# Reading a charged face: a nanobody against an HMA domain

## The site and its problem

The target was an HMA domain-containing protein from Bacteroidota, possibly one domain of a longer chain. HMA domains are best known for handling metal ions. The binder was a nanobody, and residues are numbered straight along each chain as shown, not by an antibody scheme.

Target: MSHHVYKEEYVLVFRTNVKNKRHVKSISPLLDGHTSIIKWNIDLGDIDNVLRIEATQPECAPVIALLQQAGYACEELTD

Starting design: QVQLQESGGGLVQAGGSLRLSCAASGNIKGLYRIGWYRQAPGKEREFVAAIRWAGRTQYADSVKGRFTISRDNAKNTVYLQMNSLKPEDTAVYYCASGGSEYWGQGTQVTVSS

Modelled complex:
Amino acid sequence: MSHHVYKEEYVLVFRTNVKNKRHVKSISPLLDGHTSIIKWNIDLGDIDNVLRIEATQPECAPVIALLQQAGYACEELTD
Amino acid sequence: QVQLQESGGGLVQAGGSLRLSCAASGNIKGLYRIGWYRQAPGKEREFVAAIRWAGRTQYADSVKGRFTISRDNAKNTVYLQMNSLKPEDTAVYYCASGGSEYWGQGTQVTVSS
């Protein structure tokens, strides 16, 4: 008998135009304040400035909306 | 979680070749890039090469033309072919995920003159 649902952690990755540490600081309160985001980082060394998120939910749209509302491009990394 | 495991290191004479492997396992859905780094004793870790999931590659200037990075998508494995090895290539070689979120344990490469 299994009545126990195991919550899984999701990894979401996005290409962005978050290009430097100042931009990272501007989005930090939005991402840190989001209850579904466990942790995140920006790979500033990648040509796509990849935002990597560990989350409790699999949906990409809320993250995209957060960055776009802050004035940054954000789309799901498919390649 | 992601586990990265390097293999293929060893002792080789200058001018020789080695092929390193980095096998990825676990929850690899977000693993968009794997890179190789190296660290000699007493020196800072330095970038060597990286490959995107779609195959785009990047190399440090010091290894261009001698090292080739590739991947086998079916095996979730990235390879570093190292040719024309020099004593200054001696180091522990590590593979790591894109933003350095996960690292392997390292594999020793020693190039003797």
């Amino acid at each position: 008998m299994s009545h126990h649902v195991y919550k899984e952690e999701y990894v979401l990755v996005f290409r962005t135009n978050v290009k430097n540490k100042r931009h990272v600081k501007s989005i930090s309160p939005l991402l840190d304040g989001h209850t579904s985001i466990i942790k995140w980082n920006i790979d500033l060394g990648d040509i796509d400035n990849v935002l990597r998120i560990e989350a409790t939910q699999p949906e990409c749209a809320p993250v995209i909306a957060l960055l776009q509302q802050a004035g940054y491009a954000c789309e799901e990394l498919t390649d | 979680q992601v586990q990265l495991q390097e293999s293929g290191g060893g002792l080789v004479q200058a001018g020789g070749s080695l092929r390193l492997s980095c096998a990825a396992s676990g929850n690899i859905k977000g693993l968009y890039r794997i890179g190789w780094y190296r660290q000699a004793p007493g020196k800072e870790r330095e970038f060597v090469a990286a490959i995107r999931w779609a195959g785009r590659t990047q190399y440090a200037d010091s290894v261009k033309g001698r090292f080739t990075i590739s991947r086998d998508n079916a095996k979730n494995t990235v390879y570093l072919q190292m040719n024309s090895l020099k004593p200054e290539d001696t180091a522990v070689y590590y593979c790591a995920s894109g933003g350095s979120e996960y690292w392997g344990q390292g594999t020793q490469v020693t190039v003797s003159s």

The chemical problem was one of mixed company. The target offered a cluster of acids (D43, D46, D48, D79) beside greasy side chains (V11, V13, I47, V50, L77), with N41, R52 and E54 along one edge. A binder had to answer charge with charge and still cover the grease. In the starting model, the binder's R33, R52 and R56 faced the acids, Y32 lay over V13, V50 and L77 while hydrogen-bonding to D43, and E101 reached N41 and R52. Both chains have an R52, so I will always say whose I mean.

The structures are computer models, and each change in binding is a prediction that nobody has measured.

## First loop, third loop, and the edge near D79

We began in the first loop with K29V/R33Y. Scored as a pair, the predicted verdict was a large loss, and the starting design remained the baseline. K29 had only grazed the target's V11, while R33 had formed salt bridges with D43 and D46. The model could not place the new version with confidence. Tyrosine carries no positive charge, so losing the attraction to those acids is a likely reason, though the pair was never separated.

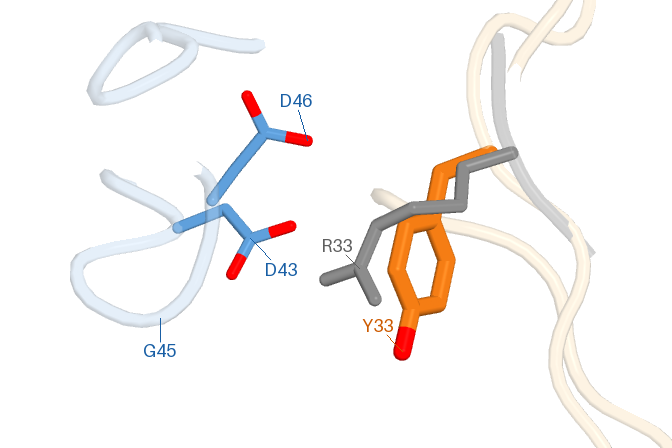
R33Y in orange over the old R33 in gray, laid onto the earlier design's pose, with the target's D43, G45 and D46 in blue. The close-ups each come from a single predicted structure, whose polar contacts are dashed; only those that persist from model to model count as bonds in the text.

Next came a single replacement in the third loop, S100L. In this model, it appeared to leave the binder better at binding the target, so L100 was carried forward. Neither serine nor leucine made a steady contact with the target. The contacts therefore don't explain the gain, and I would not invent a greasy pocket for L100.

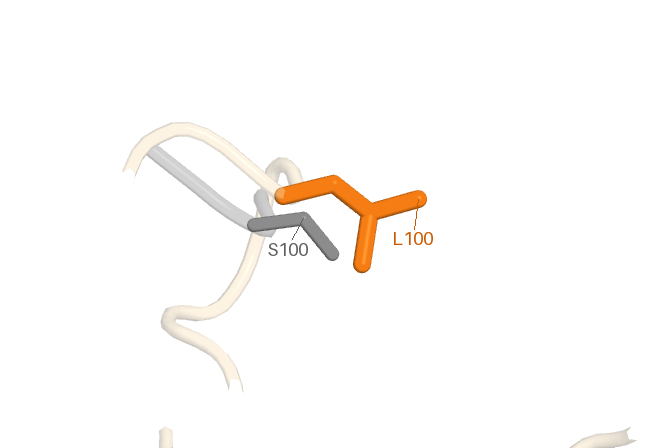
S100L in the third loop, with no target residue close enough to be drawn.

The third design joined two loops: G30M/A54S. Should it be made, recognition of the target was predicted to deteriorate badly, and the baseline stood. G30 had lightly touched the target's V11 and V13, and A54 had rested against D79. With no reliable pose for the pair, the model could not say which replacement did the damage, or why.

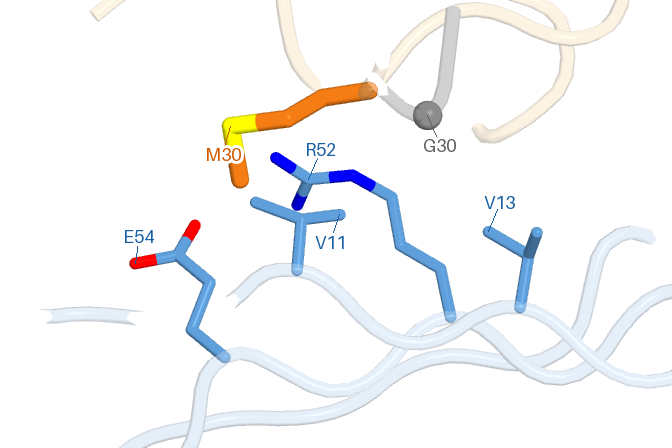
G30M laid onto the earlier design's pose, near the target's V11, V13, R52 and E54.

## The edge around N41 and the target's R52

E101H/Y102E moved us to the tip of the third loop. The change was predicted to hurt binding severely, so both original residues stayed. E101 had hydrogen-bonded to N41 and lain against N41 and the target's R52; Y102 had hydrogen-bonded to that same R52. The new arrangement was too uncertain to read. E101H removed a negative charge facing an arginine, a plausible cost, but Y102E placed one next door, and the two effects could not be told apart.

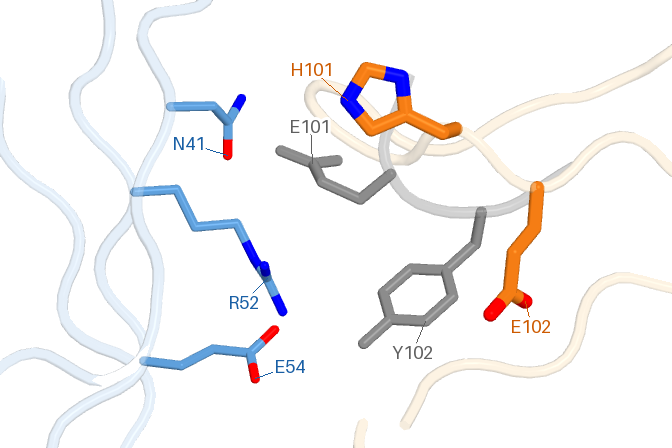
E101H/Y102E laid onto the earlier design's pose, near the target's N41, R52 and E54.

G30M then returned with a different partner, as G30M/E101D. Once this variant was adopted, the binder was predicted to bind the target more tightly, and it became the baseline. M30 now covered V11 and the target's R52 and E54. D101 kept the hydrogen bond to N41 and formed a salt bridge with the target's R52. Nearby, N27 and K29 closed over V11, while Y32 gained contact with the target's R52 and gave up L77. A long, nonpolar methionine suits V11, but the gain belongs to the pair.

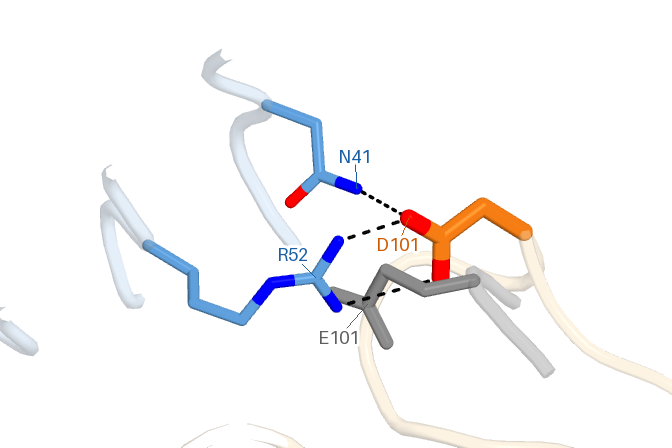
E101D beside the target's N41 and R52.

The next design was R56L/D101T. Its predicted verdict was a heavy loss, and the baseline was unchanged. R56 had been lying against I47, and D101 had held N41 and the target's R52. Neither new contact could be modelled reliably. Threonine cannot supply the negative charge that paired with the target's R52, which may account for part of the fall; R56L may account for the rest.

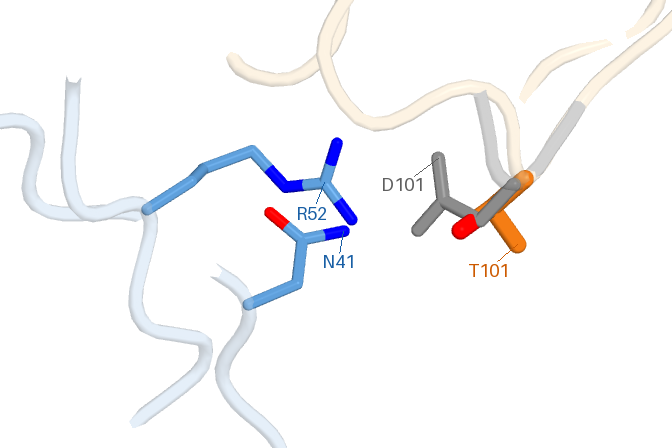
D101T laid onto the earlier design's pose, near the target's N41 and R52.

## The acidic loop, D43 to D48, and its neighbours

Now a single replacement in the second loop: R52W, on the binder. In this model, it appeared to leave the binder far worse at binding the target, so the arginine stayed. The binder's R52 had formed salt bridges with D46, D48 and D79, despite sitting near the target's like-charged R15. Tryptophan is large and aromatic but uncharged, so it could not replace those ionic pairs. The model found no dependable pose for it.

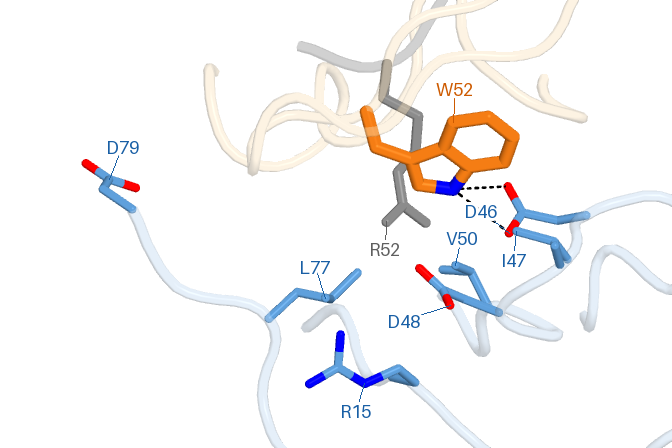
R52W on the binder, with the target's R15, D46, I47, D48, V50, L77 and D79.

R33L/Y102Q tested the first loop and third loop together. Should it be made, recognition was predicted to deteriorate sharply, and the design was set aside. R33 had paired with D43 and D46 and hydrogen-bonded to the backbone of G45. Y102 had only brushed the target's K39, R52 and E54. Leucine, like the earlier tyrosine, brought no positive charge to the acids. That makes R33L the likelier culprit, although the model never isolated it.

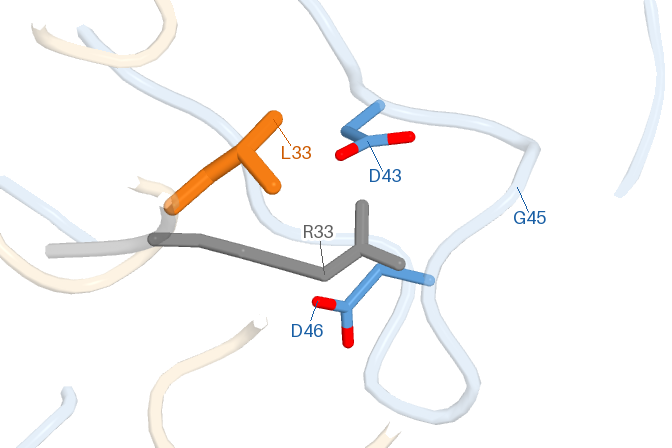
R33L near the target's D43, G45 and D46.

R52T revisited the binder's arginine with a small polar side chain. The change was predicted to hurt binding badly, and the baseline held. The salt bridges to D46, D48 and D79 were again what stood to be lost, and again no trustworthy pose emerged. Threonine is polar but neutral. Set beside R52W, this suggests that charge mattered here, not merely bulk or polarity.

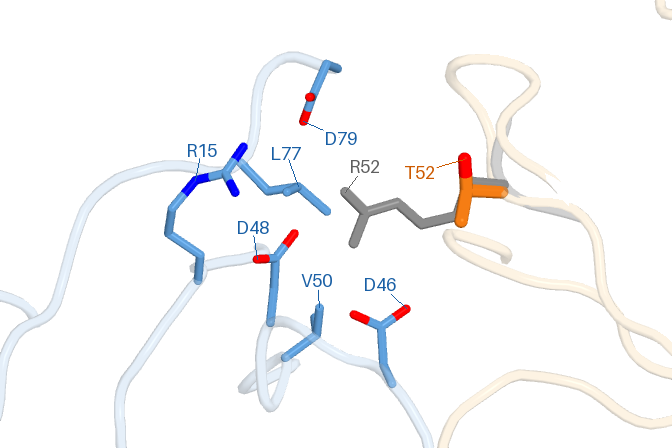
R52T laid onto the earlier design's pose, near the target's R15, D46, D48, V50, L77 and D79.

With Y32K/R56Y, an aromatic ring left one position and arrived at another. Once the variant was adopted, the binder was predicted to bind the target much more loosely, so it was not kept. Y32 had covered V13, D43, V50 and the target's R52, with a hydrogen bond to D43; R56 had lain against I47. The replacement pose was unclear. Lysine could still attract D43, but it lacks the ring that covered the valines, and it adds positive charge near the target's R52.

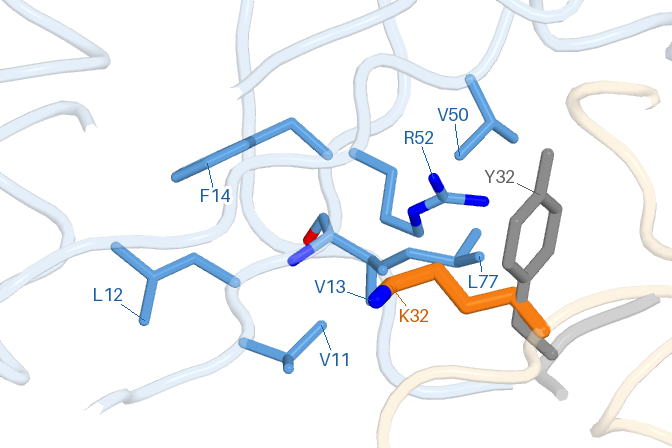
Y32K laid onto the earlier design's pose, near the target's V11, L12, V13, F14, V50, R52 and L77.

## The D79 edge and the far strand

W53R/Y102H came next. The predicted verdict was a gain, and this design became the baseline. On paper, that was surprising. W53 had covered V13, L77 and D79 and hydrogen-bonded to the backbone of D79; R53 only grazed D79. Y102 had touched the target lightly, and H102 made no steady contact. Added positive charge near acidic D79 might have helped, but the listed contacts don't account for the gain, and the pair was not split.

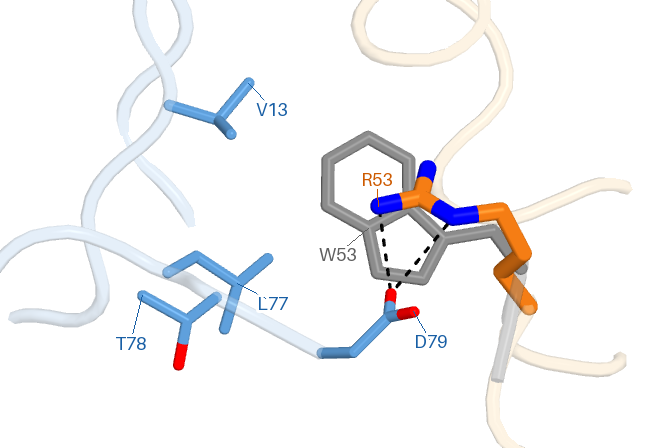
W53R near the target's V13, L77, T78 and D79.

K29R/D101N looked conservative. In this model, it appeared to leave the binder far worse at binding the target, and the baseline stayed put. The whole pose shifted. K29 had covered V11 and V13, and D101 had paired with the target's R52 while sitting near like-charged E54; neither successor kept a steady contact. M30 also lost the target's R52 and E54. R56 gained a salt bridge with D79, evidently not enough to compensate. Asparagine's missing charge is one likely reason.

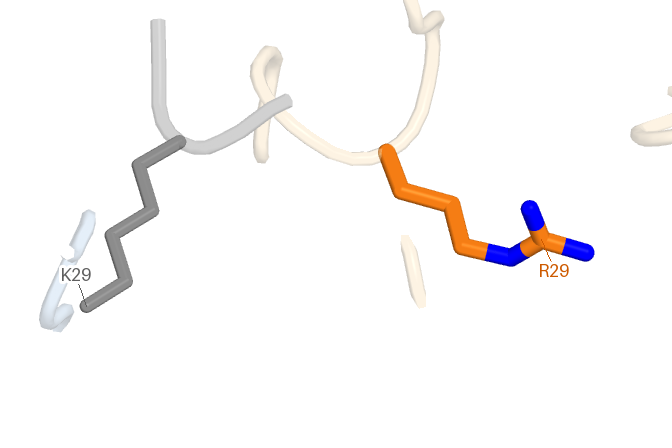
K29R, with the old binder laid onto the new pose and no target residue close enough to be drawn.

R52V/S97R again touched the binder's arginine. Should it be made, recognition was predicted to deteriorate greatly, so neither replacement was retained. The binder's R52 had paired with D46 and D48 and covered L77; S97 had just met the target's R52. The model could not settle the new pose. Valine gives up the charge that faced the acids, while R97 would bring a positive charge towards another arginine. Either could have contributed.

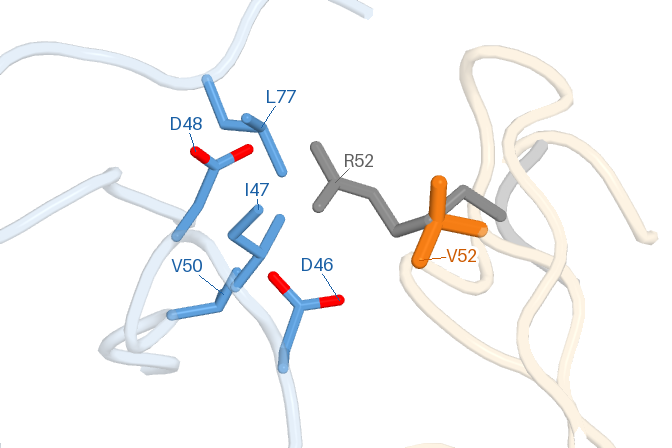
R52V laid onto the earlier design's pose, near the target's D46, I47, D48, V50 and L77.

M30N/D101E changed both ends of the edge near the target's R52. It was predicted to hurt binding severely, and the baseline survived. M30 had covered V11 and the target's R52 and E54; D101 had paired with that R52. No confident arrangement replaced them. Asparagine is shorter and more polar than methionine, a poorer match for V11, but this design alone could not apportion the loss.

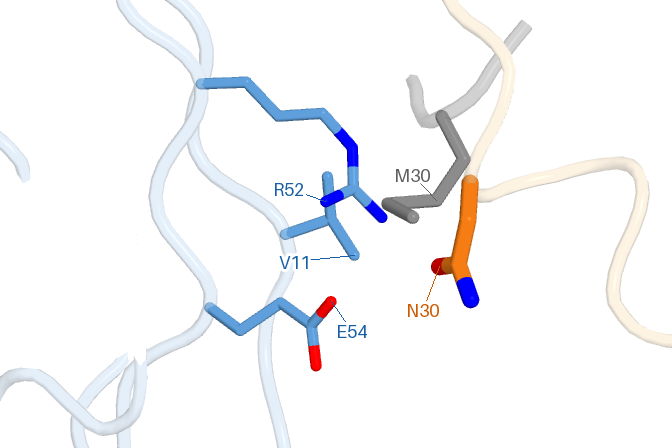
M30N near the target's V11, R52 and E54.

## Back to the tip of the third loop

D101E was then tried alone. Once it was adopted, the binder was predicted to bind the target more loosely, a plain loss rather than a large one, so D101 stayed. E101 paired with both K39 and the target's R52, and the backbone of G99 gained a hydrogen bond to D43. More contacts, then, but a poorer prediction, which the contacts don't explain. The comparison does suggest that M30N added to the damage in the previous design.

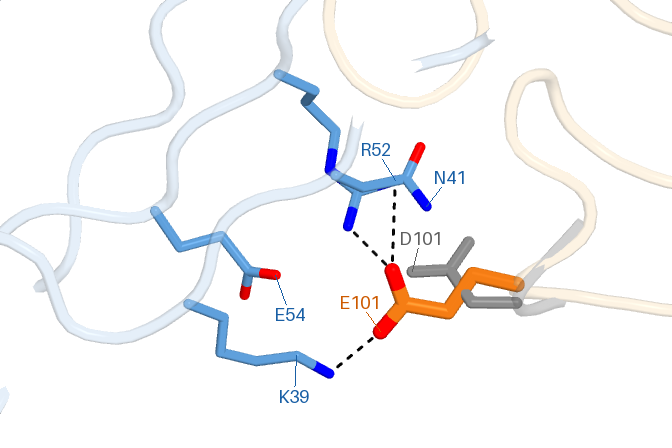
D101E near the target's K39, N41, R52 and E54.

G99D/D101T followed. The predicted verdict was a large loss, and the baseline was kept. G99 had grazed N41 and D43, while D101 had paired with the target's R52. The new pose could not be trusted. G99D would put a negative charge near D43, and D101T would remove one facing an arginine. Both moves look unfavourable on charge, but their shares are unknown.

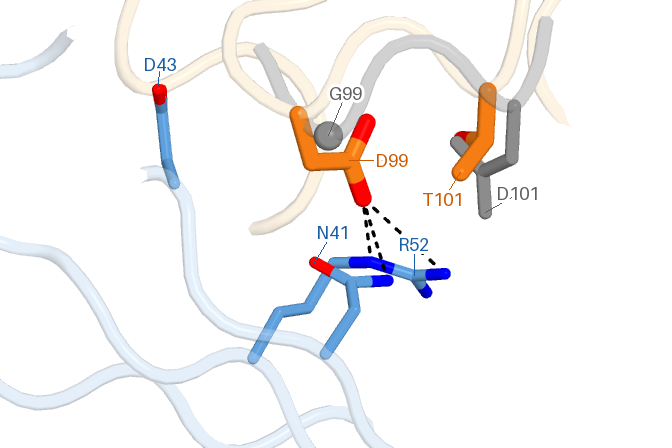
G99D/D101T near the target's N41, D43 and R52.

R56V/G98R paired the second loop with the third. In this model, it appeared to leave the binder far worse at binding the target, and the baseline was not replaced. R56 had lain against I47, and G98 had skimmed D43. No firm pose came back. An arginine near D43 sounds attractive, yet it did not rescue the pair. Valine is shorter than arginine and uncharged, which may have cost cover over I47.

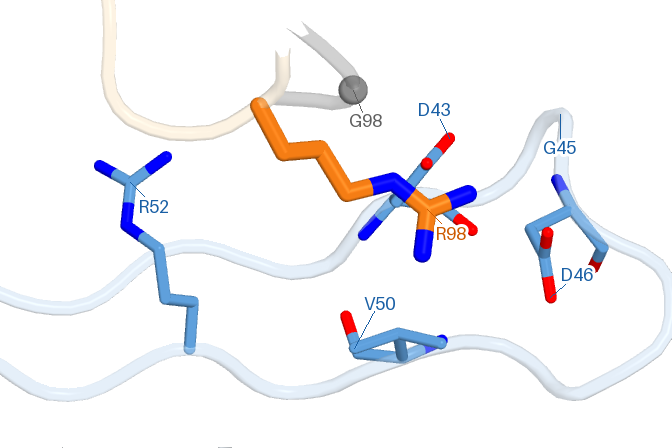
G98R laid onto the earlier design's pose, near the target's D43, G45, D46, V50 and R52.

## What this target wants from a binder

The last baseline was the best design overall, predicted to bind far better than the start. It carried G30M, W53R, S100L, E101D and Y102H.

Final design: QVQLQESGGGLVQAGGSLRLSCAASGNIKMLYRIGWYRQAPGKEREFVAAIRRAGRTQYADSVKGRFTISRDNAKNTVYLQMNSLKPEDTAVYYCASGGLDHWGQGTQVTVSS

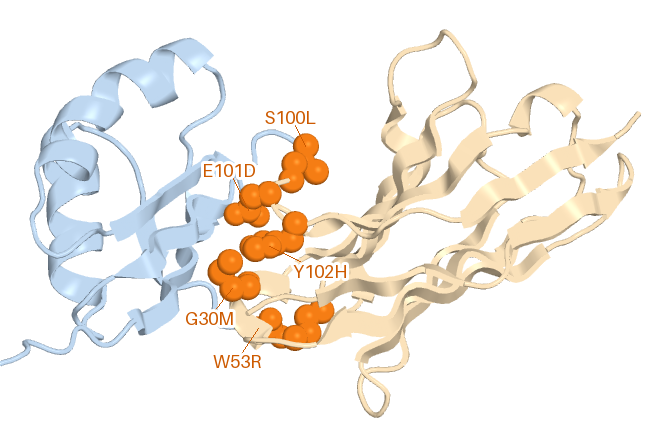
The whole final complex, with the target pale blue, the binder pale orange and the side chains that differ from the start shown as orange spheres.

The predictions favored positive charge against the acids. The binder's R52 had the clearest case: tryptophan and threonine each failed alone, and valine failed in company. R33, facing D43 and D46, looked similar, though both of its replacements came with partners. R56 lost ground as leucine, tyrosine and valine, always in pairs, so keeping it is prudent rather than proven.

Against V11, the predictions favored a long, nonpolar side chain at position 30, with the caution that G30M failed beside A54S and succeeded beside E101D. Y32 suited the mixed patch of D43, V50 and L77, where an aromatic ring can also hydrogen-bond; lysine there was tested only with R56Y.

Facing the target's R52, position 101 favored a short acid. Aspartate outdid glutamate in the direct comparison, and the neutral replacements fell further, always with partners.

What to avoid, then, is neutralizing the arginines that face the aspartates, or adding charge to the third loop's glycines on the strength of one nearby residue. S100L and W53R/Y102H add a last lesson: some predicted gains had no visible explanation in the contacts, and are best kept as observations, not rules.